# Editing a minibinder against a minimal CRISPR polymerase domain-containing protein

The target was the minimal CRISPR polymerase domain-containing protein from Thermogemmatispora.

Target sequence: MGVIEHRSGYQVERVYGIDGDKIGARLEALFIQNDLAEIRRFSQRVTEAMEEIKRLIKCNDGDIVFCSGDSILFLGNFEDEWCRWILQRFAELTGCTASMGVGESPQEAYLGLKLAKAVGGGALIYYRQWETCP

Starting binder: MSEKDKKTLEKLKELLKFVQSQPNISAELEETFYYQAKRILDKLDPNDPKVQKLQKELEEFKEEVDKKLQ

Computed backbone of the complex, before any changes:
């Protein structure tokens, strides 16, 4: 009598929130520079970065809950170095840093992410750890 | 204080107010927020009046959280 059902909820892993830093500010600067070509190129780079990061999450058994613009909320259990590598990939592809918050719930991931933004961005914060990993 | 530090201070102040305004944030999660926020705030200029004010607000927040945790 195996229960063949959707797996959600059986193994609660960590919750991860990733968000690009100052993406809106970069775009605003390009508007003021009146540079339509660069606006288009920057937008394409962000879009491509998000698609690449989504693929990497899925390829490593992650579960994407939400993806919009430059933000992703996902579930899984990832090594610290993998998370840092994801942030590096975003920066390589867009020229902007990204921040990540990690917790045991969406609340914790959100607060971790906001703390990462507060320290200046480009940071990975585990909400349940007293020491941050830059 | 540098412009980066001023922005950090402003963001921490806004985040503290946000946390205090949320009915669904548990005292345990608020306690964790205190320690995370304090670690960041302790890296800023301790002689700046705005830093001192937020330090006081954060300690008052901790006192209220401690009452909930008993």

Every structure and binding outcome here was predicted by computation, and none was measured in an assay.

## The two binder helices

The first mutant was T8R/F33W/Y35E, with the starting binder as the reference. In helix 1, T8 lay against target A118 and hydrogen-bonded to its backbone. In helix 2, the F33 backbone bonded to target Y127, and Y35 rested on target W130. The mutant was expected to bind far less avidly than the reference, which was kept. It could not be placed reliably on the target. Trading an aromatic ring for a charge beside target W130 may have hurt, though any of the edits could have been responsible.

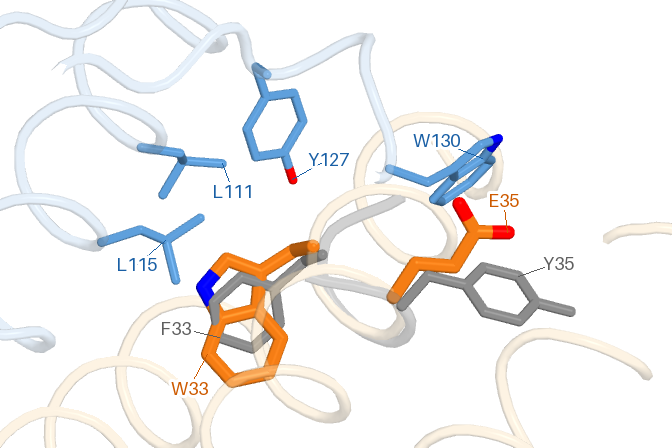
F33W and Y35E overlaid on the reference pose near target Y127 and W130, with old side chains gray, new ones orange and target residues blue. Only one of the repeated predictions is pictured each time, with dashes for its possible hydrogen bonds; only those that persist from model to model count as bonds in the text.

T8D/E28L/Q36M changed T8 again, along with E28, which had no consistent partner, and Q36, which touched target L115 and hydrogen-bonded to the backbone of target Y126 and Y127. This binder was predicted to hold the target much more loosely. No dependable pose emerged. Methionine cannot reproduce an amide's hydrogen bonds, a plausible cost that was not separated from the other edits.

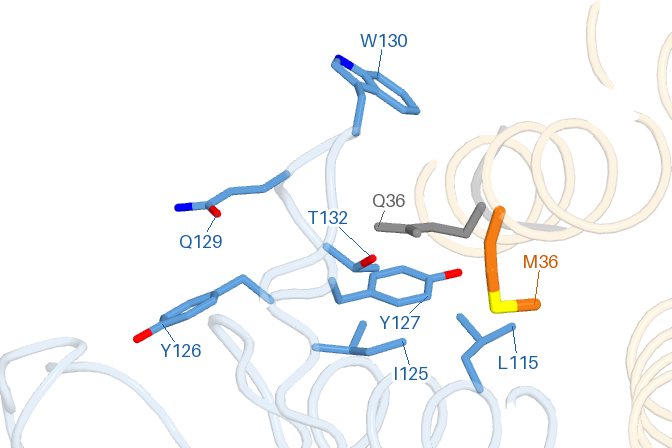
Q36M overlaid on the reference pose near target L115, Y126 and Y127.

In L15Y/Y35F/R39Y, the edits fell on L15, which nestled against target K114 and L115, on Y35 beside target W130, and on R39, which only grazed target I125 and W130. Predicted binding deteriorated sharply versus the reference. The arrangement of the complex became uncertain, perhaps because tyrosine was too bulky for the space leucine had filled.

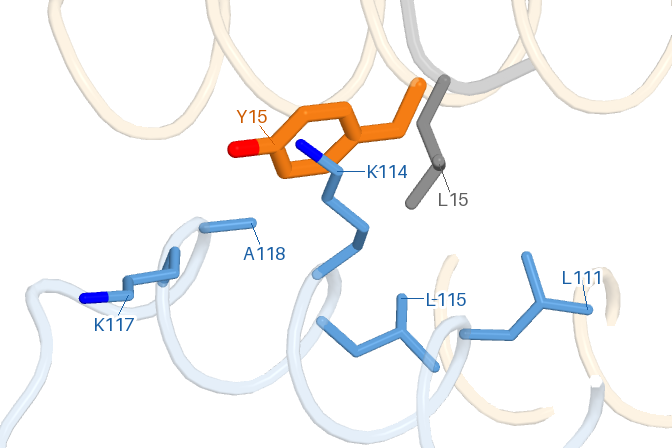
L15Y among target L111, K114, L115 and A118.

L12E/I25E/F33Y replaced L12, in contact with target A118, the loop residue I25, which brushed target Q107, and F33 at target Y127. Together, the edits pushed predicted binding far downward. The model found no convincing placement. Two hydrophobic side chains had become acids, which are costly to shield from water, but their individual effects were unknown.

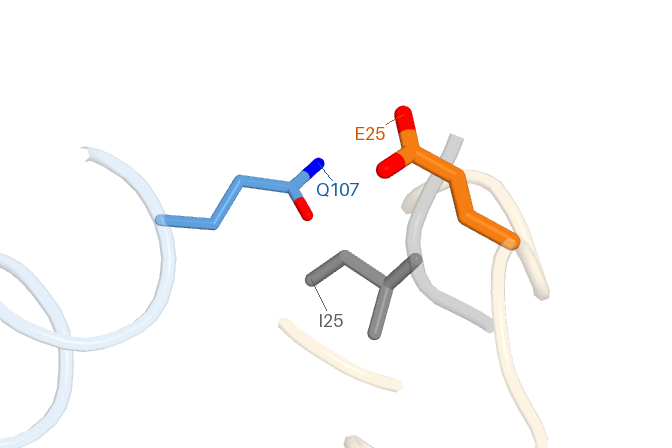
I25E overlaid on the reference pose beside target Q107.

## Position 15 and the face of helix 2

L15F altered only the leucine lying against target K114 and L115. Relative to the reference, it was predicted to bind far worse. Its pose was unresolved, and here one edit was responsible. Phenylalanine is also hydrophobic, so the likely problem was shape: a broad, rigid ring where a smaller, branched side chain had fitted.

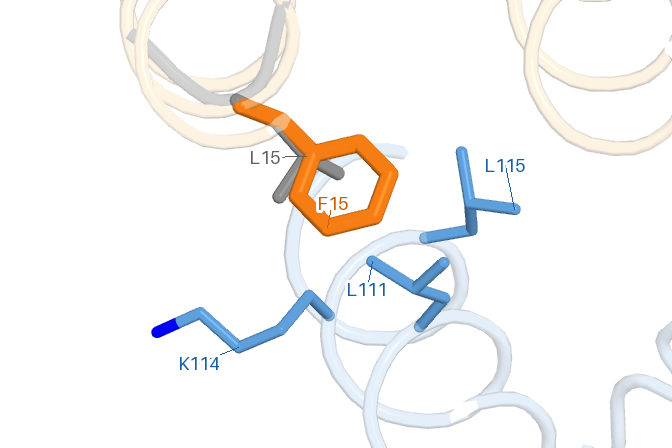
L15F overlaid on the reference pose near target L111, K114 and L115.

F33Y/Y35F/I40R edited the aromatics at target Y127 and W130, plus I40, which sat against target L115 and V119. The mutant was expected to bind much less avidly than the reference. It had no trustworthy pose. Arginine brought a charge to a nonpolar patch, although adding a hydroxyl at 33 or removing one at 35 could also have mattered.

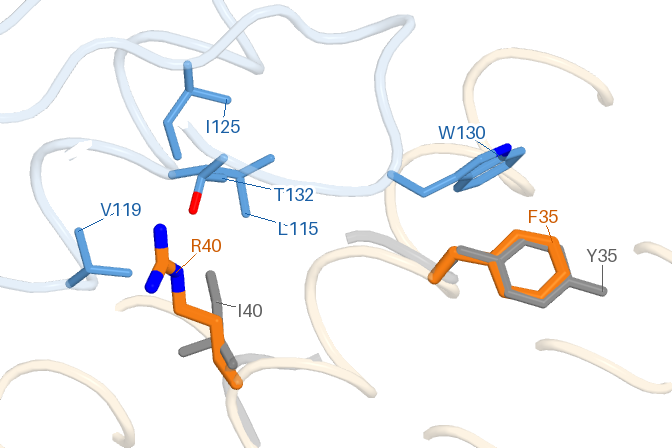
I40R and Y35F overlaid on the reference pose near target L115, V119 and W130.

L15F/E28R/T32V combined the ring at 15 with a charge reversal at the unpartnered E28 and an edit of T32, which touched target Y127 and W130. The predicted grip on the target was far looser. Again the binder's position was uncertain. L15F had done as much alone, so little could be learned about its companions.

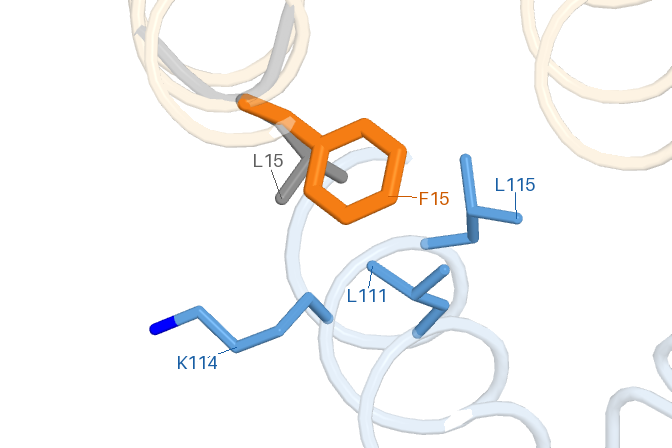
L15F, from the triple mutant, overlaid on the reference pose near target L111, K114 and L115.

K4R/F33W/Y35F kept the charge at K4, which skimmed target V119 and G120, and kept rings at F33 and Y35, beside target Y127 and W130. Computed binding deteriorated steeply, and the starting binder remained the reference. No reliable complex was obtained. Even edits within a chemical class can change the fit, and the larger tryptophan may have crowded its neighbors.

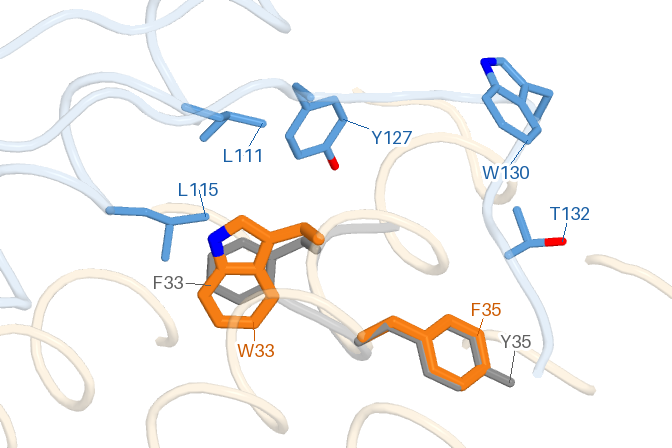
F33W and Y35F near target L111, L115, Y127 and W130.

## Helix 2 along the target's aromatic residues

In L29T/T32V/R39F, the outgoing L29 touched target E108, L111 and Y127, with a backbone hydrogen bond to the tyrosine. T32 met target Y127 and W130, while R39 made only glancing contacts. The edits pushed predicted binding upward, and this mutant became the reference.

T29 kept the backbone bond and the contact with target Y127, and now touched and hydrogen-bonded to target Q107. V32 leaned on target Y127, and F39 reached target E131. Binder I25 also settled against target Q107, while L12 drew back from target A118. Threonine's hydroxyl probably suited the polar glutamine, and phenylalanine offered a broad contact surface, but the gain belonged to the three edits jointly.

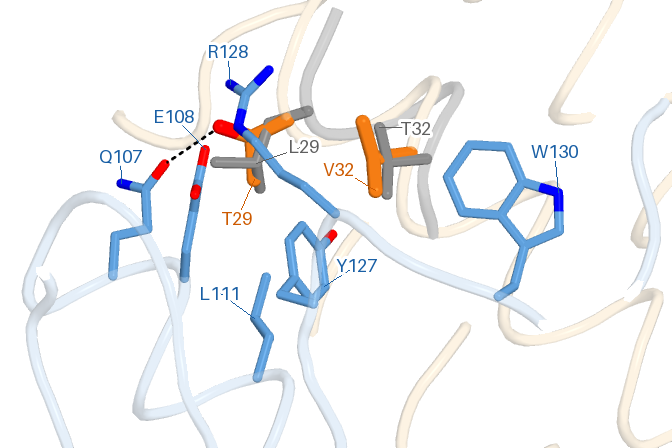
L29T and T32V near target Q107, E108, L111, Y127 and W130.

## Helix 1 and the connecting loop

L15N/N24K/F39H changed L15 at target K114 and L115, N24, whose backbone bonded to target Q107, and the new F39 at target E131. Relative to the reference, it was modelled as binding far worse. No clear pose survived. Two hydrophobic contact residues had become more polar, which may have made them harder to bury.

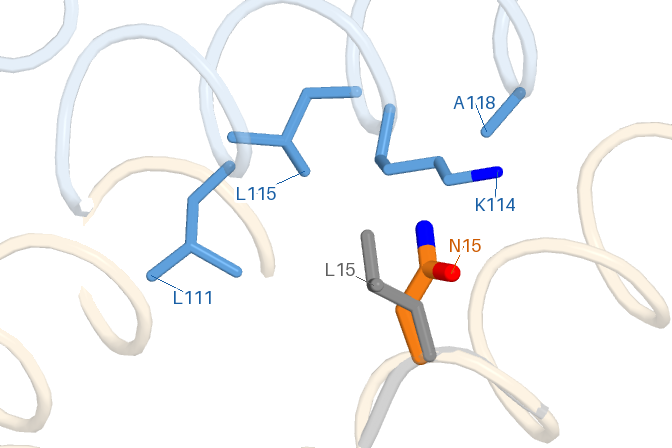
L15N overlaid on the reference pose near target L111, K114, L115 and A118.

L15R put a long, charged side chain in place of the leucine against target K114 and L115. The mutant was expected to bind far less avidly than the reference. It could not be positioned with any certainty. Arginine would bring its charge near the target lysine and cover the target leucine poorly. Together with L15F, this suggested that the site needed both modest size and nonpolar character.

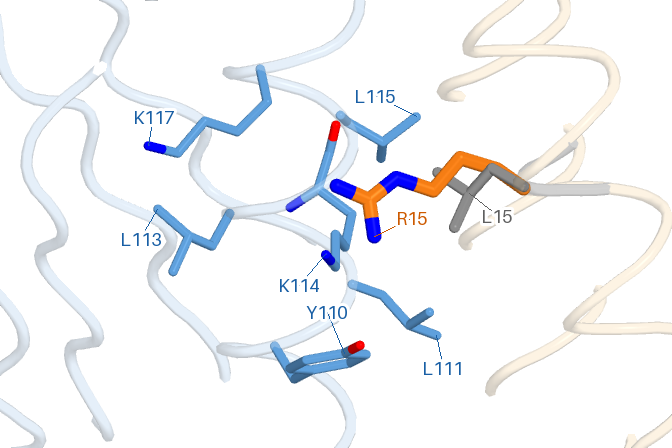
L15R overlaid on the reference pose near target Y110, L111, K114 and L115.

I25M/E28L/F33Y replaced I25, now against target Q107, and E28, which in this reference formed a salt bridge with target R128. F33 touched target L115 and kept its backbone bond to target Y127. This binder was predicted to attach much more loosely. Its pose was indeterminate. Leucine could not sustain the salt bridge, one possible cause among the three edits.

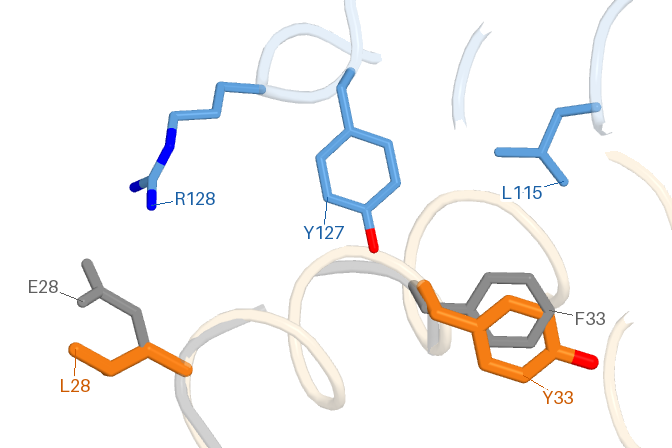
F33Y and E28L overlaid on the reference pose near target L115, Y127 and R128.

## Positions 36 and 39 and their neighbors

Q36N shortened by one carbon a side chain that touched target L115 and W130 and hydrogen-bonded to the backbone of target Y126, Y127 and Q129. Predicted binding improved over the reference, and the edit was carried forward into a new reference.

Of those hydrogen bonds, N36 kept only the one to target Y127, but it now lay against that residue as well as target L115 and W130. Binder V19 gained contact with target L111, and F39 and I40 with target C133, while T29 stopped pressing on target Q107. The shorter amide may have let the helix seat more snugly, outweighing the lost bonds.

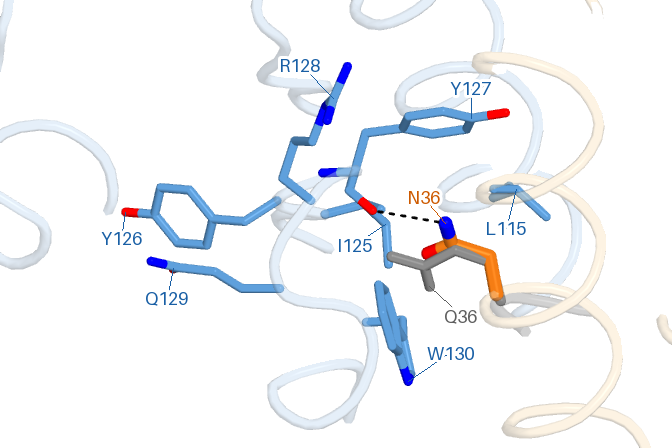
Q36N among target L115, Y126, Y127, Q129 and W130.

F39M removed a ring that by now spanned target W130, E131 and C133. The edit pushed predicted binding downward. M39 retained only target C133. Binder V19 lost target L111, I40 lost target C133, and K43 lost a hydrogen bond to that cysteine's backbone. A flexible chain apparently could not support the target's C-terminal stretch as the flat ring had.

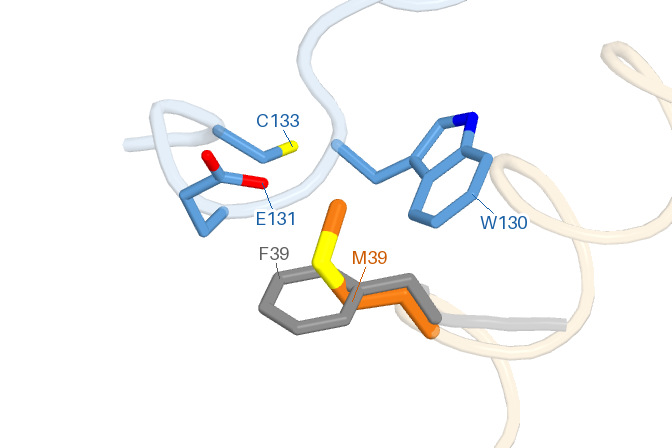
F39M beside target W130, E131 and C133.

K4R/V32T/F39M repeated that edit, changed K4 at the fringe of target V119, and restored threonine where V32 touched target Y127 and W130. Relative to the reference, it was predicted to bind far worse. R4 stayed peripheral, T32 touched only target Y127, and M39 merely brushed target Q129. Binder I40 lost target C133, and K43 lost its bonds to the backbone of target C133 and P134. The drop exceeded that of F39M alone, possibly because a hydroxyl at 32 suited the aromatic pair less than valine's methyl, though K4R could not be excluded.

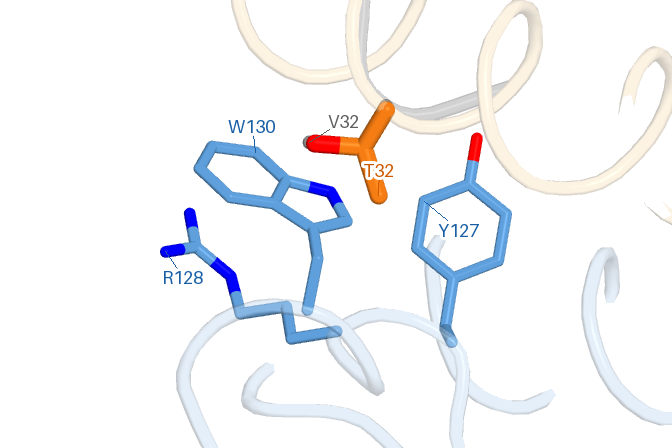
V32T near target Y127, R128 and W130.

L15K/F33H/N36A altered L15 at target K114 and L115, F33 with its backbone bond to target Y127, and N36 amid target L115, Y127 and W130. The mutant was expected to bind much less avidly than the reference. No credible pose remained. Lysine plausibly shared arginine's difficulty at 15, and alanine lacked the hydrogen-bonding amide at 36.

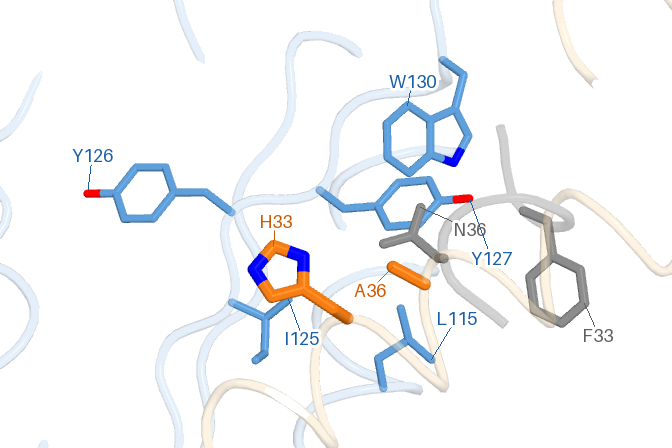
N36A and F33H near target L115, Y126, Y127 and W130.

F39V put a small, branched side chain in place of the ring across target W130, E131 and C133. This binder was predicted to hold the target more loosely. V39 reached only target W130. Binder V32 lost that tryptophan, and both I40 and K43 let go of target C133. As with methionine, hydrophobicity alone seemed insufficient without the ring's breadth.

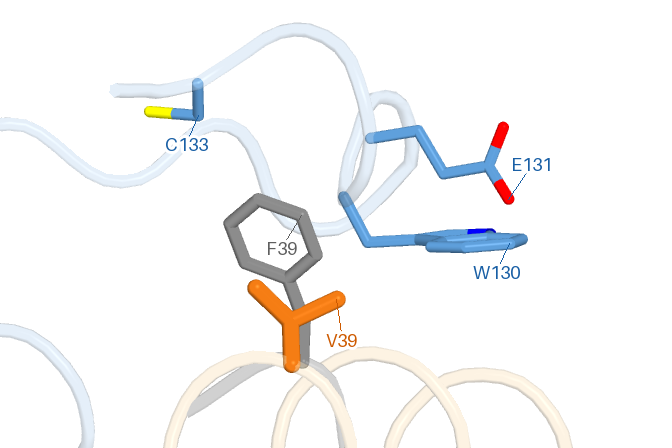
F39V beside target W130, E131 and C133.

## Hydrophobic side chains on both helices

V32I/F33L/I40L exchanged nonpolar residues at V32, against target Y127 and W130, at F33, bonded to target Y127, and at I40, against target L115, V119 and C133. Computed binding deteriorated greatly versus the reference. I32 traded target W130 for R128, L33 kept the backbone bond and touched target Y127, and L40 held only target V119. Binder V19 lost target L111, and K43 its bond to target C133. The chemistry was similar, so altered shapes probably disturbed the fit.

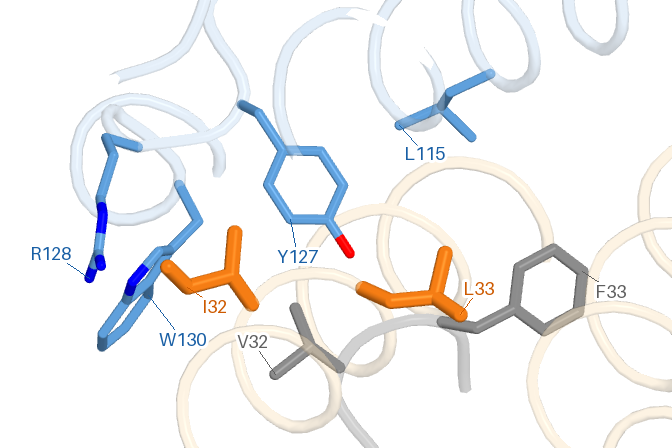
V32I and F33L near target L115, Y127, R128 and W130.

L12N replaced a leucine that only skimmed target L115 and A118. It pushed predicted binding far downward. The binder no longer had a well-defined position, which such faint contacts did not explain. Leucine may have supported the binder's own fold, and asparagine is both polar and a poor helix former.

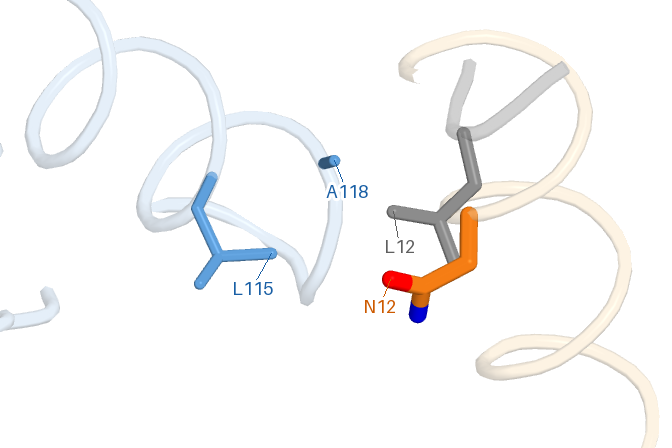
L12N near target L115 and A118.

## What the target wants from a binder

The best design was L29T/T32V/Q36N/R39F, predicted to bind far better than the starting binder, with a confidently modelled interface.

Final binder: MSEKDKKTLEKLKELLKFVQSQPNISAETEEVFYYNAKFILDKLDPNDPKVQKLQKELEEFKEEVDKKLQ

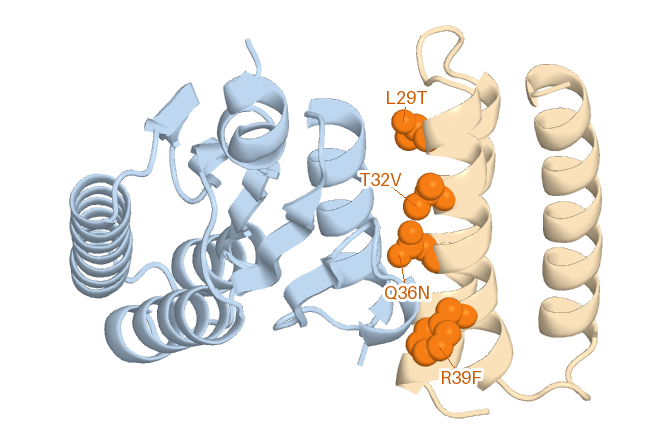
The final complex, with the target pale blue, the binder pale orange and side chains differing from the start as orange spheres.

On helix 1, the predictions favored leucine at 15, against target K114 and L115, and at 12, despite its light contact. Binder T8 and K11 met target A118, while F18 and V19 covered target Y110 and L111. Target Q107 was held by hydrogen bonds from T29 and the backbone of binder N24 and S26.

On helix 2, they favored a short amide at 36, bonded to the backbone of target Y127, and phenylalanine at 39, spanning target W130, E131 and C133. Both had support from single edits. Binder T29, V32, F33, Y35 and I40 completed this face, although their identities were tested only in combinations, and K43 bonded to the target's C-terminal backbone.

The predictions argued against rings or charges at 15, polar residues at 12, and methionine or valine at 39. Even swaps between similar residues called for caution, since the modelled interface appeared to depend on side-chain shape as well as chemistry.